Engineer: The target is bacterial 3-methyl-2-oxobutanoate hydroxymethyltransferase: MMNKKTVSFIRKQKNIKKLTMLTCYDYLTAKIFNETELDMVLIGDSLGNVFSGYETTVPVTVDEIIYHTKAVKRGAFNPLIVSDMPFMSYQASTEEGMRNAGRIMKEGLCDAVKLEGGLEIAELVYKMTKSGIPVMGHIGLQPQSVHQMGGFRVIGRKEEEIQRLIEEAKALEEAGAFSVVLELVPEKTAEKVSQSIAIPTIGIGSGSLCDGQVLVVSDMLGLNPADFKHNKKYLNLYELIKKAAESYISEVEKQIFPGKENSF

The starting nanobody, numbered sequentially, is: DVQLVESGGGVVQPGGSLRLSCVASGYTFEIVRMGWYRQAPGKEREKVAHIIGGSFAKYADSAKGRFTISRDESKNTVYLQMNSLRPEDTAAYYCRAQLGYSAPSYWGQGTLVTVSS

Folding the sequences together gives this model.
Amino acid sequence: MMNKKTVSFIRKQKNIKKLTMLTCYDYLTAKIFNETELDMVLIGDSLGNVFSGYETTVPVTVDEIIYHTKAVKRGAFNPLIVSDMPFMSYQASTEEGMRNAGRIMKEGLCDAVKLEGGLEIAELVYKMTKSGIPVMGHIGLQPQSVHQMGGFRVIGRKEEEIQRLIEEAKALEEAGAFSVVLELVPEKTAEKVSQSIAIPTIGIGSGSLCDGQVLVVSDMLGLNPADFKHNKKYLNLYELIKKAAESYISEVEKQIFPGKENSF
Amino acid sequence: DVQLVESGGGVVQPGGSLRLSCVASGYTFEIVRMGWYRQAPGKEREKVAHIIGGSFAKYADSAKGRFTISRDESKNTVYLQMNSLRPEDTAAYYCRAQLGYSAPSYWGQGTLVTVSS
């Protein structure tokens, strides 16, 4: 029997079993994931890129996150549902961040929110968790800060950066975060960060020594044809969809479909 | 460079109070965390308290209930109110500041606190 994965359950898995997380943007995929042992789904601001076709995640709005959260919530009951807070929904002030997190929780009915940032957002995370809003942190590469970071790069090769990541993870834990994503952090650095805190680390491009992993669903399914080092394609969905559509088009043009069994 | 100037140290009897101040200047990015550390003779430097933003404060066990950290963000000044002082609180007290998006932290020169009869 599958049970609802709670924040408490997620926290308890550290050093017991590796946690699994996938992005999810729609009802039907959510239903499928609900039939698996997947621990968490993320309504990621990555939808801006892989669903909506923007070049970055920067344009994603709170209304879009809520829309997709509602759709996912209708299909997935068992995994913990985490919704991203989009760019500029929390960076300008803690009060604005609190209100937007409240909207996402109240309107989308997700279980938790995810924010990007380290020390600079720890006070906001503290206020959120004190108000009953569960928070997943995100350090290392921060896609919402891509312009300031100068693009994609590995974070945490230099000793000073390693120590800063450890301090940021500890600050997010102290603020009450239940988990922290590590993106594009060297494997040995991610191990050090993971060992420095009691809450689970969820890696993407950060090696096998994190407490769990997250992937973008379209990358995992091979719907996105782009190849990135940190991804693995478990399916070639791009070609499967193309072939299915070509078959359908051919059958309609040749009057094979609809057949008698598809007719009244 | 960021400069940190501590003040408010001195000699006080057991049970007394002191208020330490640390003023930051010369910063080019927002200071996101400030804190107080201390080093007693022959001991390692240890955290006493820190504050993130204006309200998220954390304390070492030795400081809880006796010390209060506060921050005036508009002046980039951090305070440590020390009450019910004990001889074991005798130490050099150092201010630390950390900027956003910057890996290094900055330290003050320290202010001496002596608790004795």
């Amino acid at each position: 029997m599958m049970n609802k994965k709670t924040v408490s359950f997620i926290r308890k898995q550290k050093n017991i079993k590796k946690l699994t997380m996938l992005t999810c943007y729609d009802y039907l995929t959510a239903k499928i994931f609900n039939e698996t042992e997947l621990d968490m789904v993320l309504i990621g601001d990555s939808l801006g890129n892989v669903f909506s076709g923007y070049e970055t995640t920067v344009p994603v709005t709170v209304d879009e996150i809520i829309y997709h959260t509602k759709a996912v919530k209708r299909g997935a009951f068992n995994p913990l549902i985490v919704s991203d807070m989009p760019f500029m929904s929390y960076q300008a002030s803690t009060e604005e961040g609190m209100r937007n997190a409240g909207r996402i929780m109240k309107e989308g009915l997700c279980d938790a929110v995810k924010l990007e940032g380290g020390l600079e957002i720890a006070e906001l995370v503290y206020k959120m968790t004190k108000s009953g809003i569960p928070v997943m942190g995100h350090i290392g590469l921060q896609p919402q800060s891509v312009h300031q970071m100068g693009g994609f790069r590995v974070i945490g090769r230099k000793e000073e950066e390693i120590q800063r990541l450890i301090e940021e993870a500890k600050a997010l834990e102290e603020a009450g975060a239940f988990s922290v994503v590590l993106e594009l952090v060297p494997e040995k650095t991610a191990e050090k960060v993971s060992q420095s805190i009691a809450i689970p680390t969820i890696g993407i491009g950060s090696g096998s020594l994190c407490d769990g992993q997250v992937l973008v669903v379209s990358d995992m399914l091979g719907l996105n044809p782009a190849d990135f080092k940190h991804n693995k394609k478990y399916l070639n969905l791009y070609e499967l969809i193309k072939k299915a559509a070509e078959s359908y088009i051919s059958e309609v043009e040749k009057q094979i479909f609809p057949g008698k069994e598809n007719s009244f | 460079d960021v400069q940190l100037v501590e003040s408010g140290g001195g000699v006080v009897q057991p049970g007394g109070s002191l208020r330490l101040s640390c003023v930051a200047s010369g910063y080019t990015f927002e200071i996101v965390r400030m804190g107080w550390y201390r080093q007693a003779p022959g001991k390692e430097r240890e955290k006493v308290a820190h504050i993130i933003g204006g309200s998220f404060a954390k304390y070492a066990d030795s400081a809880k209930g006796r010390f209060t950290i506060s921050r005036d963000e508009s002046k980039n000044t951090v305070y440590l109110q020390m009450n019910s002082l004990r001889p074991e609180d005798t130490a050099a007290y150092y201010c630390r500041a950390q900027l956003g998006y910057s890996a290094p932290s900055y330290w003050g020169q320290g202010t001496l606190v002596t608790v004795s009869s």

All structures and binding effects here are computed predictions, not measurements.

What does V32N do in the binder's CDR1?

Analyst: Computed binding goes down sharply. V32 rests against target L119 and E120, whereas the variant cannot be placed reliably. Polar asparagine probably suits that leucine poorly. The starting design remains the reference.

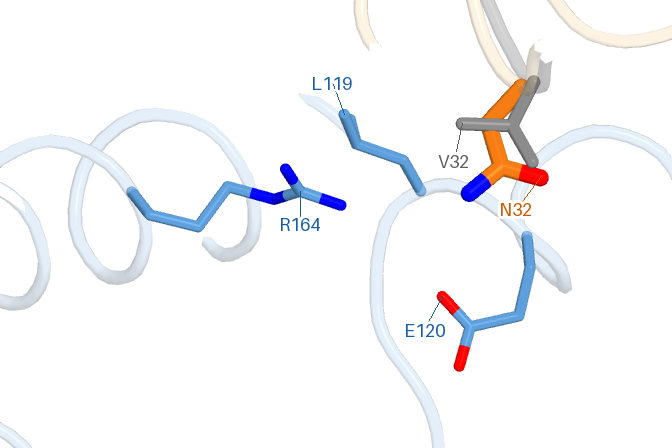
V32N is overlaid on the earlier pose, with the old side chain gray, the new one orange, and target L119, E120 and R164 blue. Each close-up shows one of several predicted models, with close polar atoms joined by dashes; the description keeps to bonds found in a majority of the models.

Engineer: What about G54N+G100R, in CDR2 and CDR3?

Analyst: The pair is predicted to improve binding greatly and becomes the reference. N54 keeps the backbone hydrogen bond to target E123. G100 only grazed target R164, while R100 lies against target E120, where its positive charge may help. This step cannot separate their contributions.

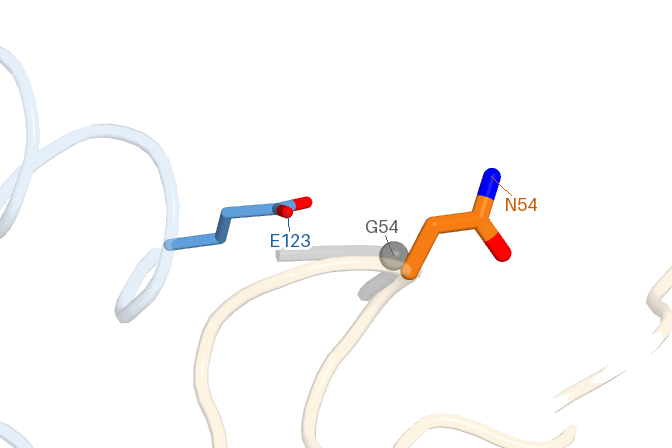
G54N is shown beside target E123.

Engineer: And Q98L in CDR3?

Analyst: It is predicted to impair binding, so Q98 stays. Leucine still touches target L119 and adds R164, but loses glutamine's hydrogen bond to target E167. That bond seems worth more than the extra packing.

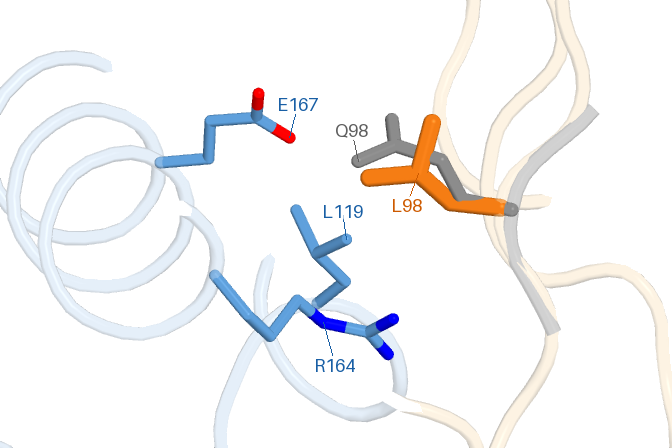
Q98L appears with target L119, R164 and E167.

Engineer: How does I52L+G53A+Y101F+S102G fare, across CDR2 and CDR3?

Analyst: It is predicted to be very damaging and is dropped. In the reference, I52 meets target L119 and A122, G53 skims target E123, Y101 touches target Q148, and the S102 backbone bonds to target R164. The variant has no dependable pose, so the cause is unclear.

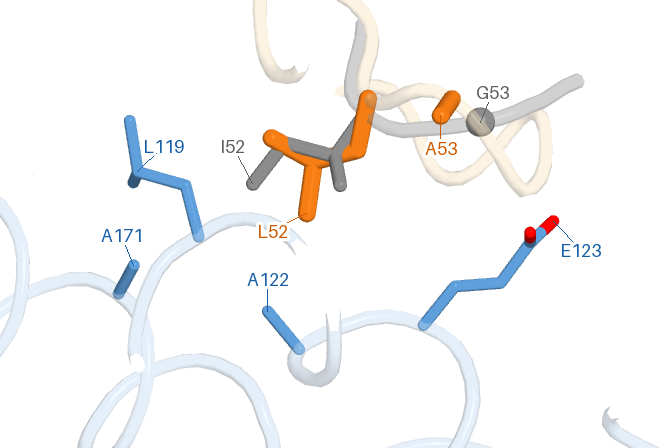
I52L+G53A is superimposed on the earlier pose near target L119, A122, E123 and A171.

Engineer: What happens with N54S+Q98K?

Analyst: Computed binding goes far down, and the reference stands. Without a trustworthy pose, the fate of the bonds from N54 to target E123 and from Q98 to target E167 is unknown. Lysine might pair with E167 but would bring positive charge near target R164. Either substitution could be responsible.

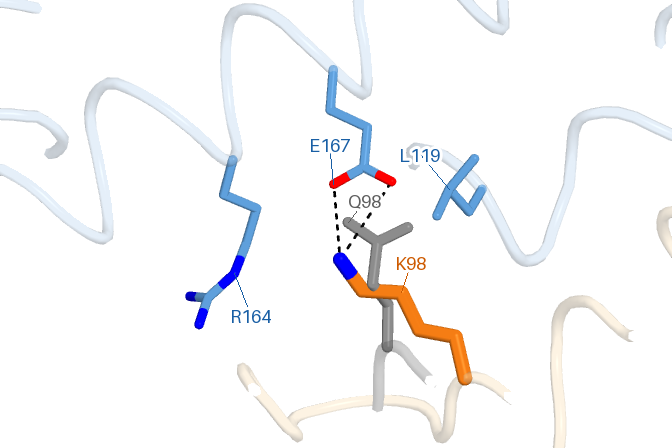
Q98K is drawn with target L119, R164 and E167.

Engineer: Does K58R in CDR2 change anything?

Analyst: It is predicted to be tolerated, with binding essentially unchanged, and is not adopted. Lysine leans on target E174, while arginine hydrogen-bonds to that residue's backbone. Either long, positive side chain appears to fit.

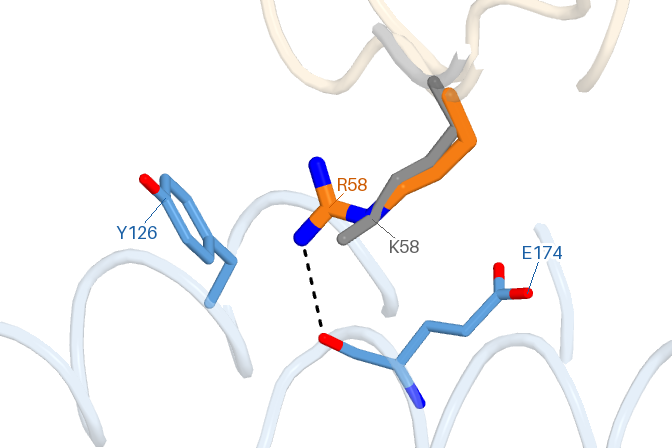
K58R is shown with target Y126 and E174.

Engineer: What does A103D do in CDR3?

Analyst: Computed binding goes down, so alanine stays. Both side chains sit against target E160 and E161, but aspartate puts negative charge close to E161. Repulsion is the likely cost.

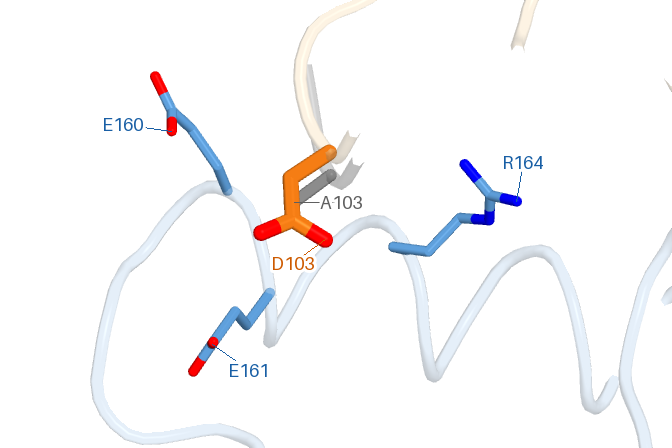
A103D appears beside target E160, E161 and R164.

Engineer: And S55D+R96K, in CDR2 and CDR3?

Analyst: Together they are predicted to impair binding, and neither is kept. D55 retains the backbone bond to target E123 but replaces serine's side-chain hydrogen bond with a nearby like charge, which may offset its new salt bridge to target K127. K96 preserves the salt bridge to target E167, though it could share the blame.

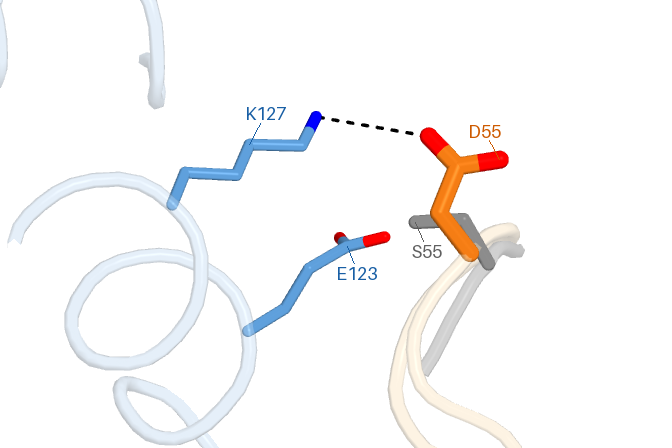
S55D is drawn with target E123 and K127.

Engineer: How about F56L in CDR2?

Analyst: That substitution is predicted to be damaging, so F56 remains. Its ring spans target helical residues A122, E123, Y126, E174 and A175. Leucine reaches only A122 and Y126, suggesting that this surface needs breadth as well as hydrophobicity.

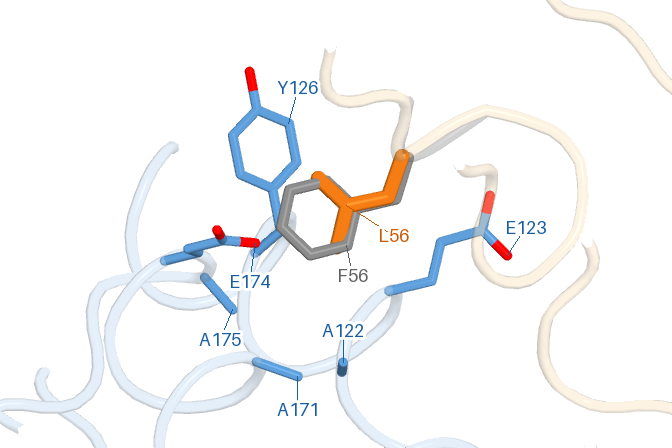
F56L is shown among target A122, E123, Y126, A171, E174 and A175.

Engineer: What follows from R33Y in CDR1?

Analyst: Computed binding goes down, and R33 is retained. Tyrosine still contacts target L119 but cannot form arginine's salt bridge to target E167. New packing between binder Y101 and target M149 apparently fails to compensate.

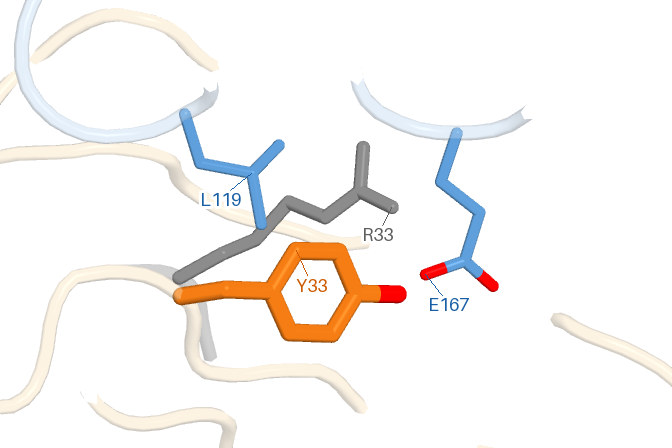
R33Y appears with target L119 and E167.

Engineer: And S102E in CDR3?

Analyst: It is predicted to be advantageous and joins the reference. Serine and glutamate make the same backbone hydrogen bond to target R164, so the contacts do not explain the gain. Longer-range attraction to that arginine is one possibility.

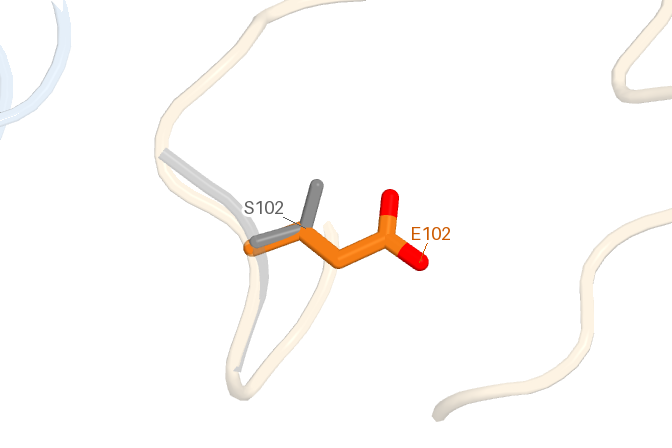
S102E is shown with no target residue near enough to draw.

Engineer: What does R96K do alone?

Analyst: It is predicted to impair binding, so R96 stays. Both residues form a salt bridge with target E167, but arginine's broad guanidinium group may offer better geometry. The loss with S55D+R96K therefore cannot be assigned to aspartate alone.

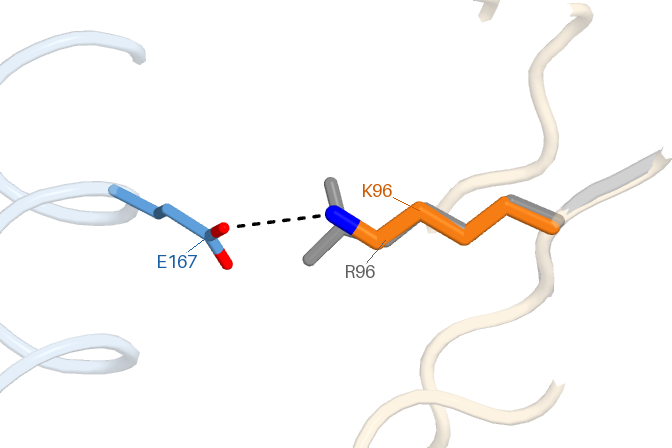
R96K is drawn beside target E167.

Engineer: How does S55I compare?

Analyst: Computed binding goes down steeply, and the reference is unchanged. Isoleucine keeps the backbone bond to target E123 and rests against E123 and K127, while binder R100 gains a backbone bond to target R164. However, serine's hydroxyl bond to E123 disappears. Covering a carboxylate without offering that donor is probably costly.

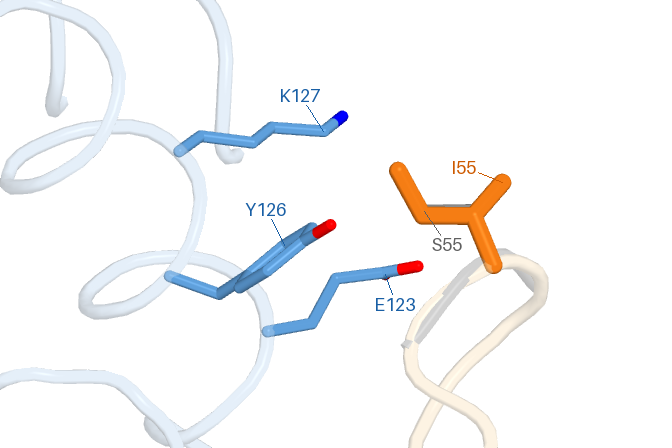
S55I appears with target E123, Y126 and K127.

Engineer: What about R33W+I52Y+S55T+Q98R, spanning all three loops?

Analyst: The combination is predicted to be severely damaging and is discarded. W33 loses the salt bridge to target E167. R98 forms one there in place of a hydrogen bond, but sits near positive target R164. T55 preserves serine's bonds to target E123, while binder N54 loses its own. Y52 adds target A171 and, along with binder H50, hydrogen-bonds to target E174. Disturbed charge pairing around E167 may outweigh these additions, but no substitution is isolated.

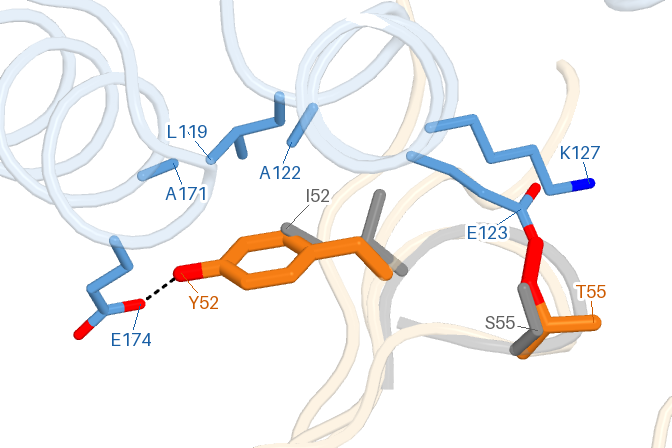
I52Y+S55T is shown with target L119, A122, E123, K127, A171 and E174.

Engineer: And F56Y+L99F+Y101E+P104S, in CDR2 and CDR3?

Analyst: This step is predicted to impair binding greatly, so nothing carries forward. Y56 loses target E174 and A175, binder I52 leaves target L119 and A122, and binder N54 loses its bond to target E123. In CDR3, F99 keeps the backbone bond to target R164, E101 trades packing for a hydrogen bond with target Q148, and S104 scarcely reaches target E160, where proline rested. The loosened CDR2 is a plausible cause, whichever substitution triggers it.

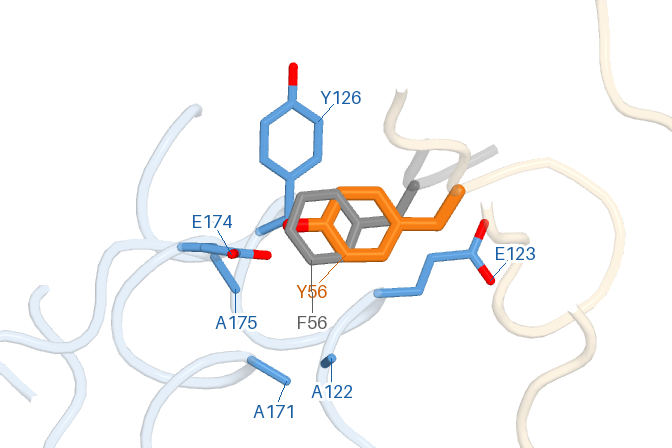
F56Y is drawn among target A122, E123, Y126, A171, E174 and A175.

Engineer: What does I52Y do by itself?

Analyst: Computed binding goes up, making this the reference. Tyrosine gives up target L119, keeps A122, reaches A171 and hydrogen-bonds to E174, as binder H50 now does too. A ring tipped with a hydroxyl seems suited to small alanines bordered by an acid. The earlier loss in a combination containing I52Y thus probably arises from its companions or their interplay.

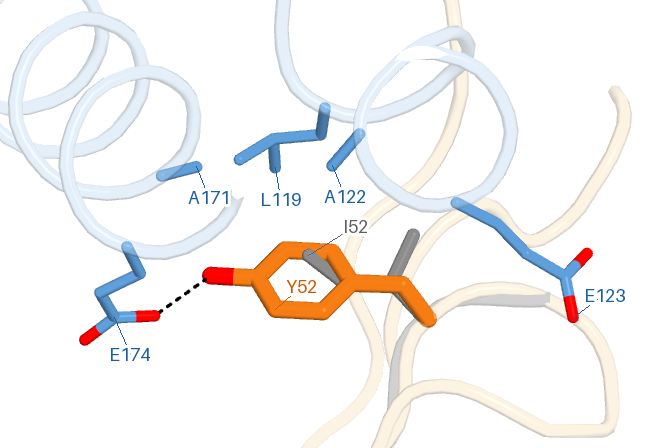
I52Y appears with target L119, A122, E123, A171 and E174.

Engineer: How does F29S+S55T+K58R+Y101N fare?

Analyst: It is predicted to improve binding and becomes the reference. Position 29 in CDR1 has no stable target contact either way. T55 keeps the backbone and hydroxyl bonds to target E123, and R58 lies against target E174 as lysine did. N101 only brushes target Q148 and R164, whereas tyrosine packed against Q148. These contacts neither explain the gain nor single out a substitution.

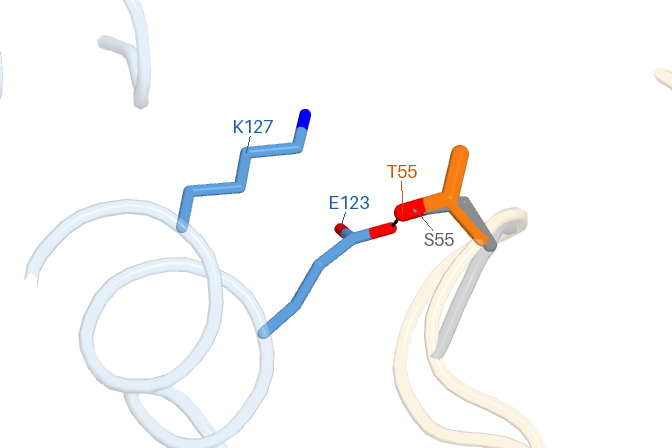
S55T is shown beside target E123 and K127.

Engineer: Which design is best overall?

Analyst: That reference, carrying F29S+I52Y+G54N+S55T+K58R+G100R+Y101N+S102E. It has a confidently modelled interface and is predicted to bind far better than the starting design.

Its sequence is: DVQLVESGGGVVQPGGSLRLSCVASGYTSEIVRMGWYRQAPGKEREKVAHIYGNTFARYADSAKGRFTISRDESKNTVYLQMNSLRPEDTAAYYCRAQLRNEAPSYWGQGTLVTVSS

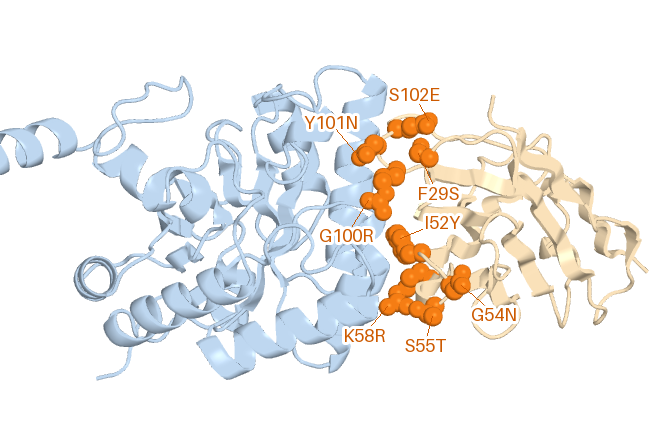
The whole complex shows the target in pale blue and the binder in pale orange, with side chains that differ from the start as orange spheres.

Engineer: What does this target want from a binder?

Analyst: The predictions favor positive charges and hydrogen-bond donors facing its acidic helices, with packing on the nonpolar residues between. Around target E167, they favor binder arginines at 33 and 96 and glutamine at 98, with V32 against nearby target L119. In CDR2, they favor tyrosine at 52 reaching target E174 alongside binder H50, a small hydroxyl side chain at 55 for target E123, and a broad phenylalanine at 56. Backbone bonds from binder 54 to target E123, and from binder 99 and 102 to target R164, support these contacts. Glutamate is preferred to serine at 102, N54 and R100 are supported only as a pair, and 58 accepts lysine or arginine.

The predictions argue against asparagine at 32, a smaller side chain at 56, lysine at 96, and an acid at 103 beside target E161. They also disfavor trading a hydrogen bond or salt bridge to target E123 or E167 for hydrophobic contact.